# A nanobody against a RusA family endodeoxyribonuclease

The binder covers a short, largely hydrophobic helix and its flanking loops on the target, a RusA family crossover junction endodeoxyribonuclease from Cyanophyceae. All structures here are computer models, and every effect on binding is predicted from them, not measured.

Target sequence: MLPCEFILPGRPVSFQTKDQSKLHAWMAMVQKVATQSWEGDRPYDDYVRLKLTYYFDAPSGKEDSVPDSDNIIKPVRAALVGVIFEHDYLASDVISRRKNLNGSFRVRGMSPILAAGFIQGVEFVHVRIEYAPDPADLS

Starting nanobody: QLQLVESGGGLVQAGGSLRLSCTASGSTYIMGWFRQGPGKEREFVAVIITPPVPTYYVDSVKGRFTISRDNAKNTLYLQMNSLKSEDTAVYYCAARSRDGGRRRRYWGKGTRVTVSS

In silico complex, binder last:
């Protein structure tokens, strides 16, 4: 059940976009992929950690032309409510990152799903939903 | 410069089997197969990681194709069973090093697979 992991192909749509039809289409695609990936009988009903990594494709020096890490969280999390977890407040522990595919980086503990994203060579968002850390452990 | 050489393509009847091989000139981290059918875009087929971990496949080949690798020989395999006419394509081996960046992806020249009905 958890962890749940999947790839969202393409460029995520920022919550701040003026184009509402594009935002709704993005969220519908997120919901579809999440539904296909979720193996549970019902949404998870306890706290989770939501991990997003946007692997974008931008020329060196143009990294500010893509959606910021904070602007991609809300559409993705909202699309997962009622699919992966019952309520958005359950996914309050969020890690959101972005990495340029044209840059240099290393990935520790590569999964086959993430490897499928990388070997295709186009932009994607890697999503992983895990059990939340101990809520009493504030570090 | 990493080099990838595919082999094993050919003509096969629908329902038949074929095994593709790809030999790498050096160590690789992520390896996979892509294919390009007549008049179509190149599409992902399967991927495997070194050291061996669970594999991943496009839905259209799940249960019919098996990706594997022999790390001692730097060789990637694709076992293709229950072949269909839509599997007709040039099959390409791809590899990626551990370091990021899409410019670090390497391609073979391809091997042709034709599935006759």
């Amino acid at each position: 059940m958890l962890p749940c992991e999947f790839i969202l192909p393409g460029r995520p749509v920022s919550f701040q976009t003026k184009d509402q039809s594009k935002l709704h289409a993005w969220m519908a695609m997120v919901q579809k992929v999440a539904t296909q990936s979720w193996e549970g009988d019902r949404p998870y009903d306890d706290y989770v950690r939501l991990k997003l990594t946007y692997y974008f494709d931008a020329p060196s020096g143009k990294e500010d032309s893509v959606p910021d890490s904070d602007n991609i969280i809300k559409p993705v999390r909202a699309a997962l409510v009622g699919v992966i977890f019952e309520h958005d407040y359950l996914a309050s522990d969020v890690i959101s990152r972005r990495k340029n595919l044209n840059g240099s980086f290393r990935v520790r503990g590569m999964s086959p799903i993430l490897a499928a994203g990388f070997i295709q060579g186009v932009e994607f968002v890697h999503v992983r939903i895990e059990y939340a850390p101990d809520p009493a452990d504030l570090s | 410069q990493l080099q990838l050489v595919e082999s094993g393509g050919g003509l096969v009847q629908a329902g038949g089997s074929l095994r593709l091989s790809c030999t790498a000139s050096g160590s690789t981290y992520i390896m996979g197969w892509f294919r390009q059918g007549p008049g179509k875009e190149r599409e992902f087929v399967a991927v495997i990681i070194t050291p061996p971990v669970p594999t991943y496949y496009v839905d259209s080949v799940k249960g019919r194709f098996t990706i594997s690798r022999d790390n001692a020989k730097n060789t990637l395999y694709l076992q293709m069973n229950s072949l269909k006419s839509e599997d007709t394509a040039v099959y390409y081996c791809a590899a990626r090093s551990r370091d990021g960046g899409r410019r670090r992806r390497y391609w073979g020249k391809g091997t042709r697979v034709t599935v006759s009905s």

Residues are numbered sequentially along each chain, not by an antibody scheme. Each mutant is made from, and compared with, the parent sequence, meaning the best binder so far.

## The face of the helix

Binder Ala94 rests against Ile119 on the target helix. What does Ala94→Ile do?

Result: Predicted binding is greatly reduced, and the mutant cannot be placed reliably on the target. There is probably too little room for a larger, branched side chain. Alanine stays.

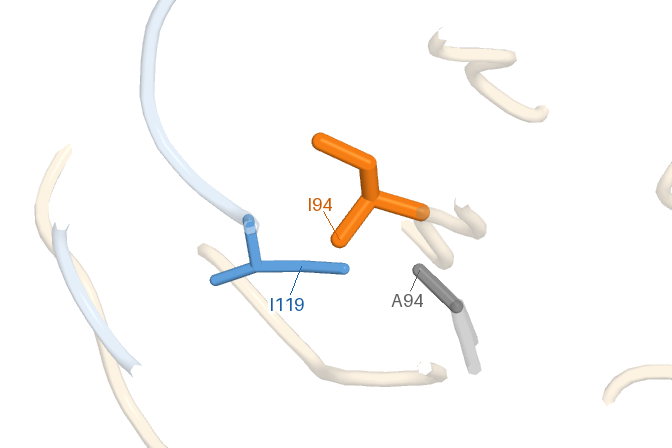
Ala94→Ile beside target Ile119, with the old side chain gray, the new one orange and the target blue. In every panel, a dashed line is a polar contact in that particular model; a bond that most other predictions lack is treated as absent in the text.

Binder Ile30 contacts target Met110, Ala115, Phe118 and Ile119. How does Ile30→Met fare?

Result: Predicted affinity falls steeply, with no convincing bound arrangement. Long, flexible methionine may fit this patch less well than a compact, branched side chain.

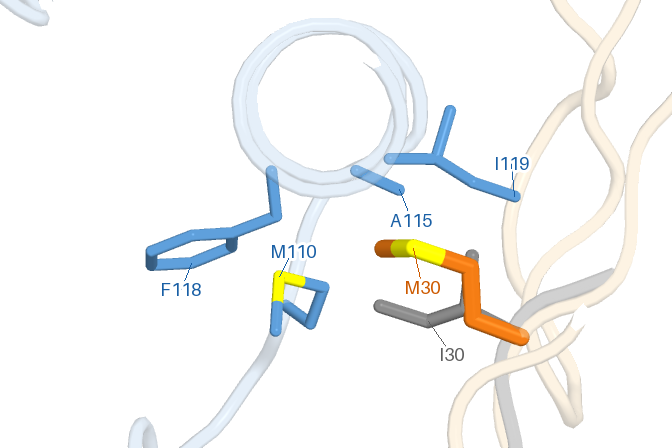
Ile30→Met, overlaid on the parent's pose, with target Met110, Ala115, Phe118 and Ile119.

What about Ile30→Leu, against the same patch?

Result: Predicted binding is essentially unchanged, so isoleucine stays. Leucine loses target Met110 but keeps the helix contacts, which may be enough. Binder Tyr29 shifts from target Met110 to Val107, and binder Arg96 gains a hydrogen bond to target Asn102.

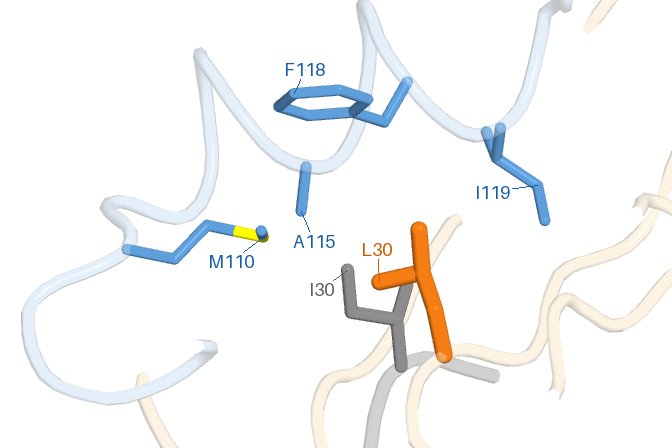
Ile30→Leu with target Met110, Ala115, Phe118 and Ile119.

## Where the loop meets the helix

Binder Ile49 lies against target Met110 and Ala115. What follows from Ile49→Val?

Result: Predicted affinity rises, and this mutant becomes the parent sequence. Valine touches target Val107 and Met110, while binder Arg96 gains a hydrogen bond to the backbone of target Leu101. Binder Tyr29 and Ile30 lose target Met110 and Ala115, respectively. The shorter side chain may let the binder settle differently.

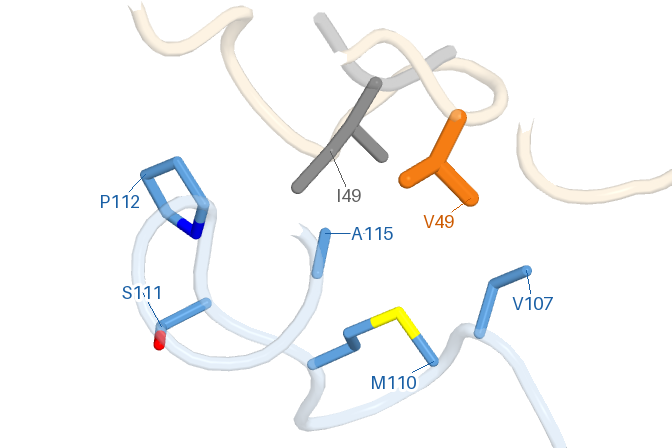
Ile49→Val with target Val107, Met110, Ser111, Pro112 and Ala115.

Binder Tyr29 only grazes target Phe105 and Met110, while binder Pro54 sits against target Pro112. What does Tyr29→Leu + Pro54→Gly do?

Result: Predicted binding is improved, and both mutations are carried forward. Leucine meets target Val107, while glycine hardly reaches target Pro112. Binder Ile30 gains target Phe105, binder Val49 gains target Ala115, and binder Pro51 forms a backbone hydrogen bond with target Gly109. A better fit along the target loop is plausible, but neither mutation can be credited alone.

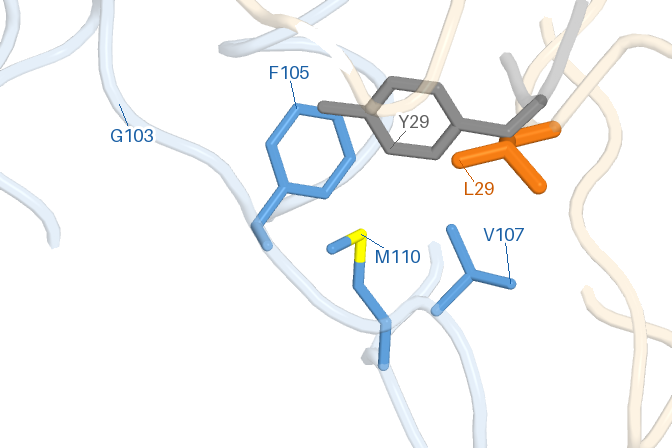
Tyr29→Leu with target Gly103, Phe105, Val107 and Met110.

Besides making that backbone bond, binder Pro51 touches target Arg108. How does Pro51→Asp compare?

Result: Predicted affinity stays about level, and proline is retained. Aspartate keeps the bond to target Gly109 but forms no salt bridge with target Arg108. A nearby opposite charge does not guarantee a pairing.

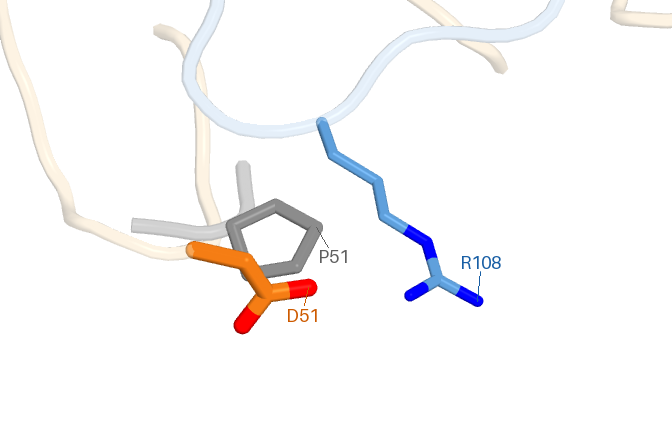
Pro51→Asp beside target Arg108.

Binder Val49 now rests on target Ala115. What happens with the reversal, Val49→Ile?

Result: Predicted binding is about unchanged, so valine stays. Isoleucine contacts target Ser111 and Pro112, and the hydrogen bonds to target Gly109 and Leu101 disappear. Valine's earlier advantage seems to depend on the surrounding sequence.

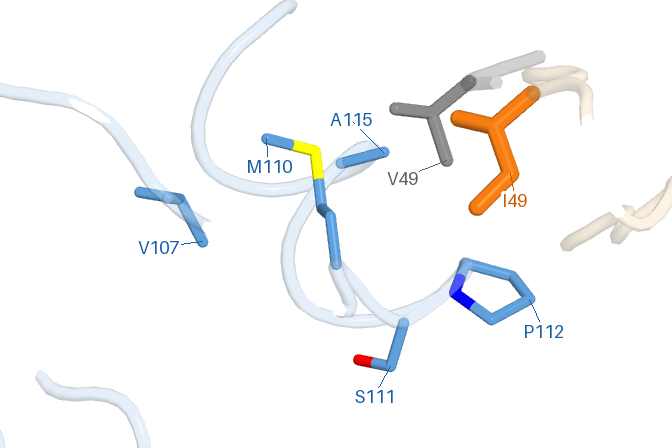
Val49→Ile with target Val107, Met110, Ser111, Pro112 and Ala115.

## The helix and its margins

Binder Gly32 lies just within reach of target Ile119, which binder Ala94 contacts. What is the effect of Gly32→Val + Ala94→Ile?

Result: The pair is predicted to weaken binding severely, and no trustworthy complex emerges. Ala94→Ile did the same alone in an earlier parent, so it could explain this outcome without any contribution from valine.

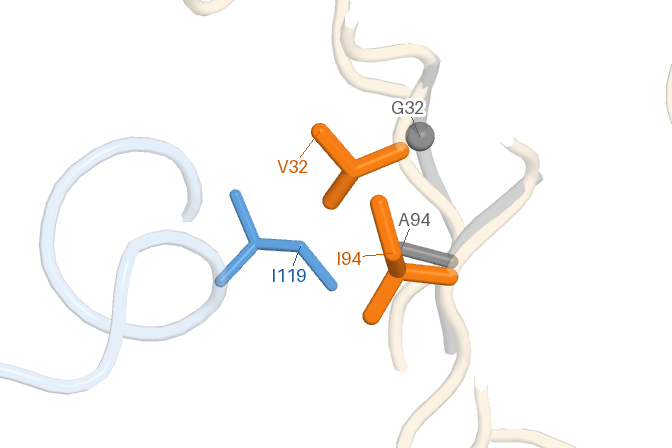
Gly32→Val + Ala94→Ile, overlaid on the parent's pose, with target Ile119.

Binder Gly54 skims target Pro112. Binder Arg96 hydrogen-bonds to the backbone of target Leu101 and Phe118 and lies against target Phe105 and Phe118. How does Gly54→Ser + Arg96→Lys fare?

Result: Predicted affinity falls sharply. Serine contacts target Pro112, while lysine keeps only the packing against target Phe118. Lysine lacks arginine's broad hydrogen-bonding group, so the lost backbone bonds are a likely cause, although serine may contribute.

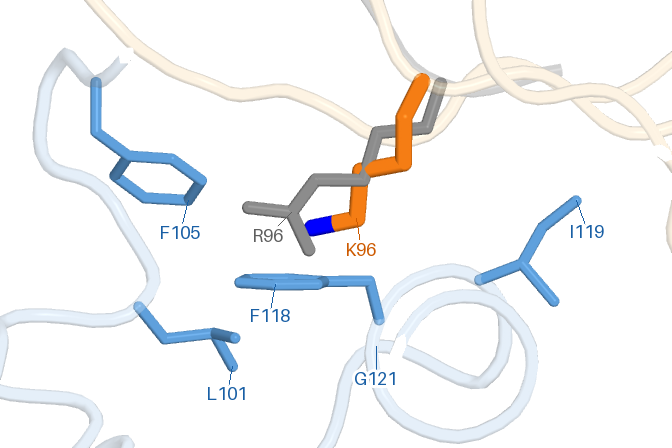
Arg96→Lys with target Leu101, Phe105, Phe118, Ile119 and Gly121.

Binder Pro51 still touches target Arg108 and bonds to target Gly109. What does Pro51→Glu do?

Result: Predicted binding is much the same, and proline stays. Like aspartate, glutamate keeps the backbone bond without pairing with target Arg108, suggesting that this side chain matters little.

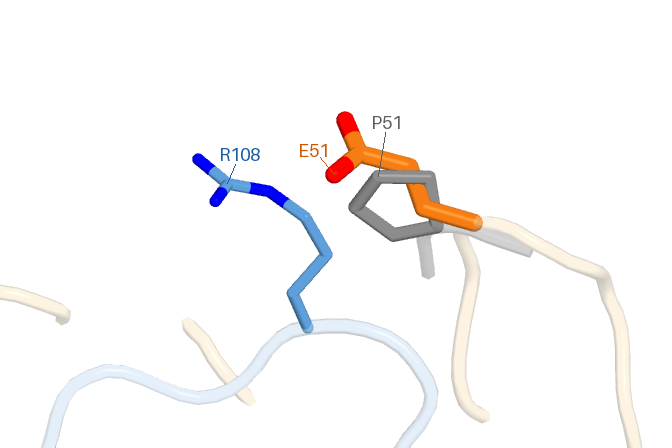
Pro51→Glu beside target Arg108.

Binder Arg102 forms a salt bridge with target Asp57 and touches target Gly121. What follows from Arg102→His?

Result: Predicted affinity hardly moves, and the mutation is not kept. Histidine makes no lasting target contact, but binder Arg103 takes over the salt bridge, which may compensate.

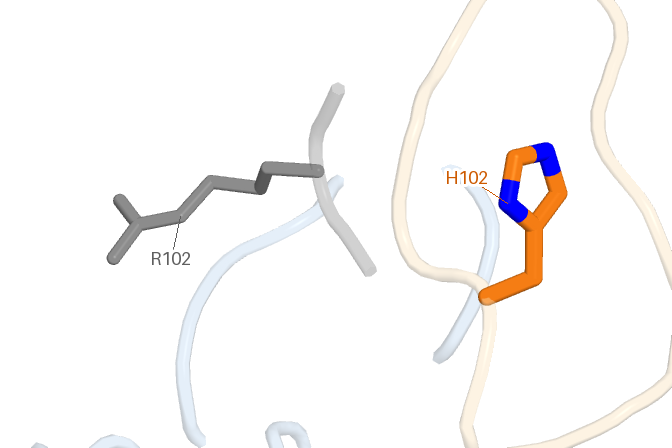
Arg102→His, with the parent overlaid on the mutant's pose and no target residue near enough to draw.

Binder Val47 sits against target Ala115, Ala116 and Ile119. How does Val47→Phe compare?

Result: Predicted binding is greatly reduced, and the binder's placement becomes uncertain. The target's small alanines let the binder approach the helix closely, probably leaving no space for an aromatic ring.

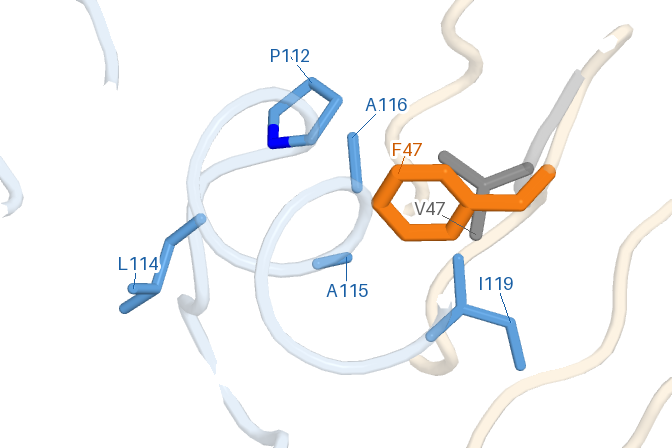
Val47→Phe, overlaid on the parent's pose, with target Pro112, Leu114, Ala115, Ala116 and Ile119.

## The loop around target Phe105

Binder Ser97, in the third antigen-binding loop, only brushes target Phe105. What does Ser97→Ile do?

Result: The mutation is predicted to weaken binding. Isoleucine finds no steady partner, and binder Ile30 loses target Phe105. Neutral mutants lose that contact too, so the contacts do not explain the drop.

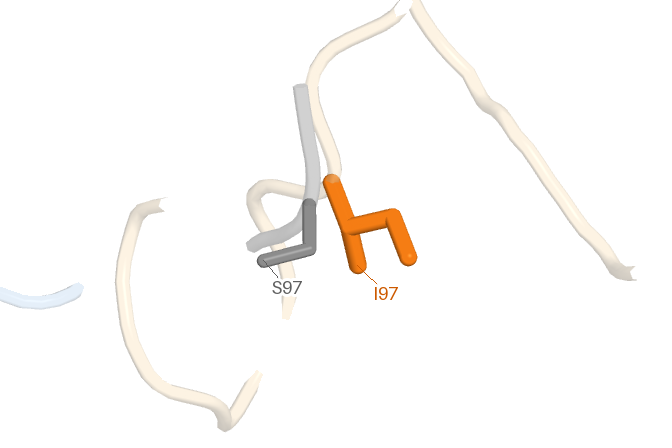
Ser97→Ile, with no target residue near enough to draw.

Binder Arg98 likewise makes only glancing contact with target Phe105. What about Arg98→Leu?

Result: Predicted affinity rises, making this the new parent sequence. Leucine nestles against target Phe105 and Phe118, and its backbone hydrogen-bonds to that of target Phe105. A nonpolar side chain probably suits these rings better, outweighing the loss of the bond between binder Pro51 and target Gly109.

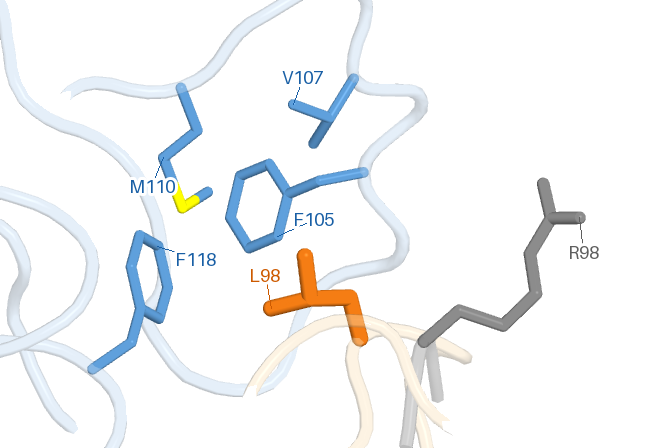
Arg98→Leu with target Phe105, Val107, Met110 and Phe118.

Binder Ser97 now has no consistent target contact. How does Ser97→Thr fare?

Result: Predicted binding is effectively unchanged, and serine stays. Threonine also finds no partner, and is perhaps tolerated because it remains small and polar.

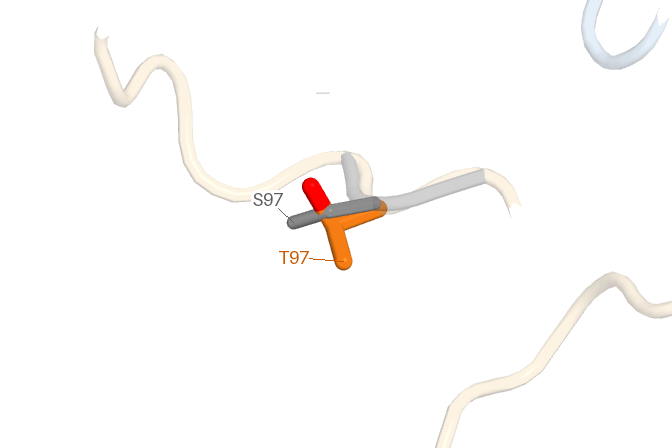
Ser97→Thr, with no target residue close enough to show.

## The surface around target Ile119

Binder Ile30 contacts target Met110, Ala115, Phe118 and Ile119. What does Ile30→Leu do in this parent sequence?

Result: Predicted affinity again holds about steady, and isoleucine remains. Leucine keeps the helix contacts but not target Met110. Binder Val49 and Ala94 lose their packing, perhaps offset by a new backbone hydrogen bond between binder Gly101 and target Asn102.

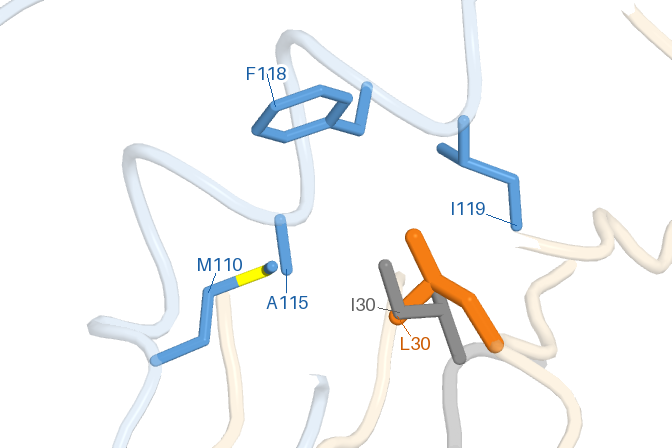
Ile30→Leu with target Met110, Ala115, Phe118 and Ile119.

Binder Val47 touches target Ala115, Ala116 and Ile119, and binder Tyr56 covers target Pro112, Ile113 and Ala116. What is the effect of Val47→Ser + Tyr56→Phe?

Result: Predicted binding is sharply reduced, with no dependable model of the complex. Polar serine may suit the hydrophobic helix poorly, but its effect cannot be separated from the loss of tyrosine's hydroxyl.

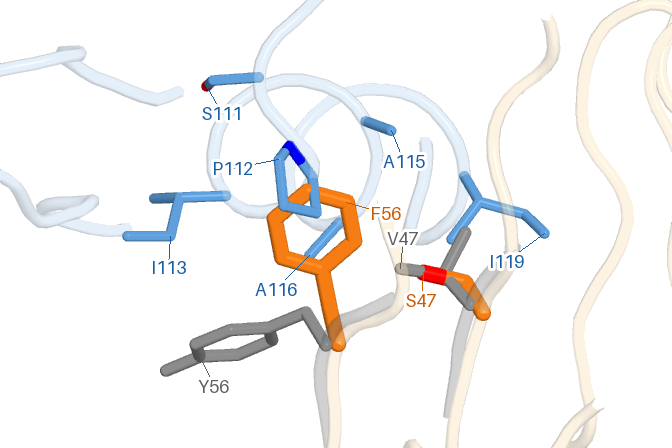
Val47→Ser + Tyr56→Phe, overlaid on the parent's pose, with target Ser111, Pro112, Ile113, Ala115, Ala116 and Ile119.

Binder Gly32 scarcely meets target Ile119, and the backbone of binder Asp99 hydrogen-bonds to target Ser104. How does Gly32→Leu + Asp99→His compare?

Result: Predicted affinity falls steeply, and the binder has no clear position on the target. Leucine may crowd target Ile119, though histidine could also disturb the binder's loop.

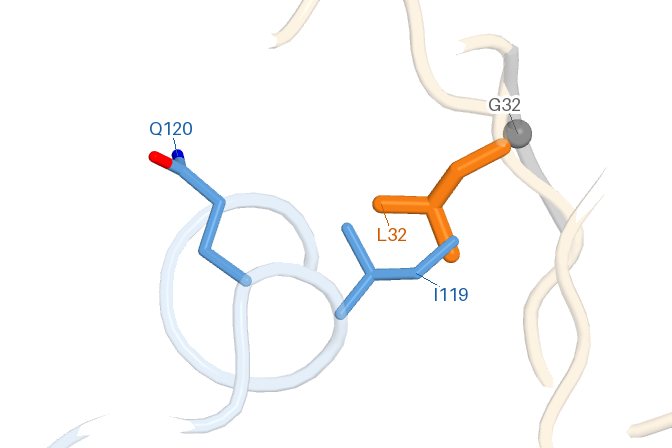
Gly32→Leu, overlaid on the parent's pose, with target Ile119 and Gln120.

## The whole interface

The best design carries Tyr29→Leu + Ile49→Val + Pro54→Gly + Arg98→Leu. Its predicted binding is greatly improved over the start, and its interface is modelled with confidence.

Final nanobody: QLQLVESGGGLVQAGGSLRLSCTASGSTLIMGWFRQGPGKEREFVAVIVTPPVGTYYVDSVKGRFTISRDNAKNTLYLQMNSLKSEDTAVYYCAARSLDGGRRRRYWGKGTRVTVSS

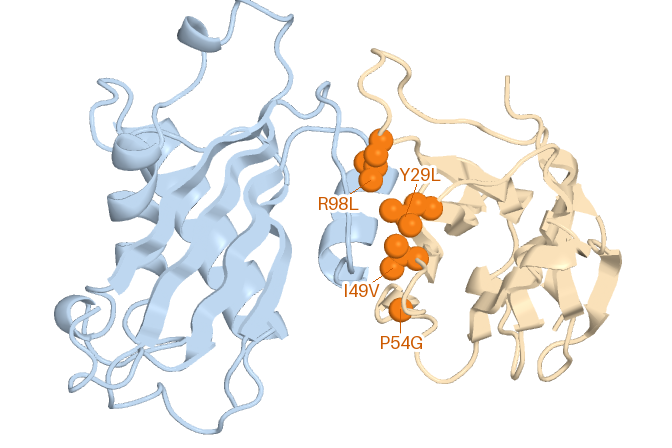
The final complex, with the target pale blue, the binder pale orange and side chains that differ from the start as orange spheres.

The predictions favor a close-fitting hydrophobic cover for the target helix. Binder Ile30, Phe34, Phe44, Val47 and Ala94 surround target Ile119, while binder Val49 and Tyr56 cover the helix's beginning. Binder position 30 accepts isoleucine or leucine, and position 49 valine or, depending on context, isoleucine.

Along the target loop, the predictions favor binder Leu98 against the target's phenylalanines, and binder Leu29 together with Gly54. Binder Arg96 and the untested Arg105 supply hydrogen bonds to the target backbone. Binder positions 51 and 102 tolerate the substitutions tried, without gain.

In the binder, the predictions argue against bulk at 47 or 94, methionine at 30 and isoleucine at 97. Larger residues at 32, serine at 47 and lysine at 96 also look risky, though each appears only alongside another mutation.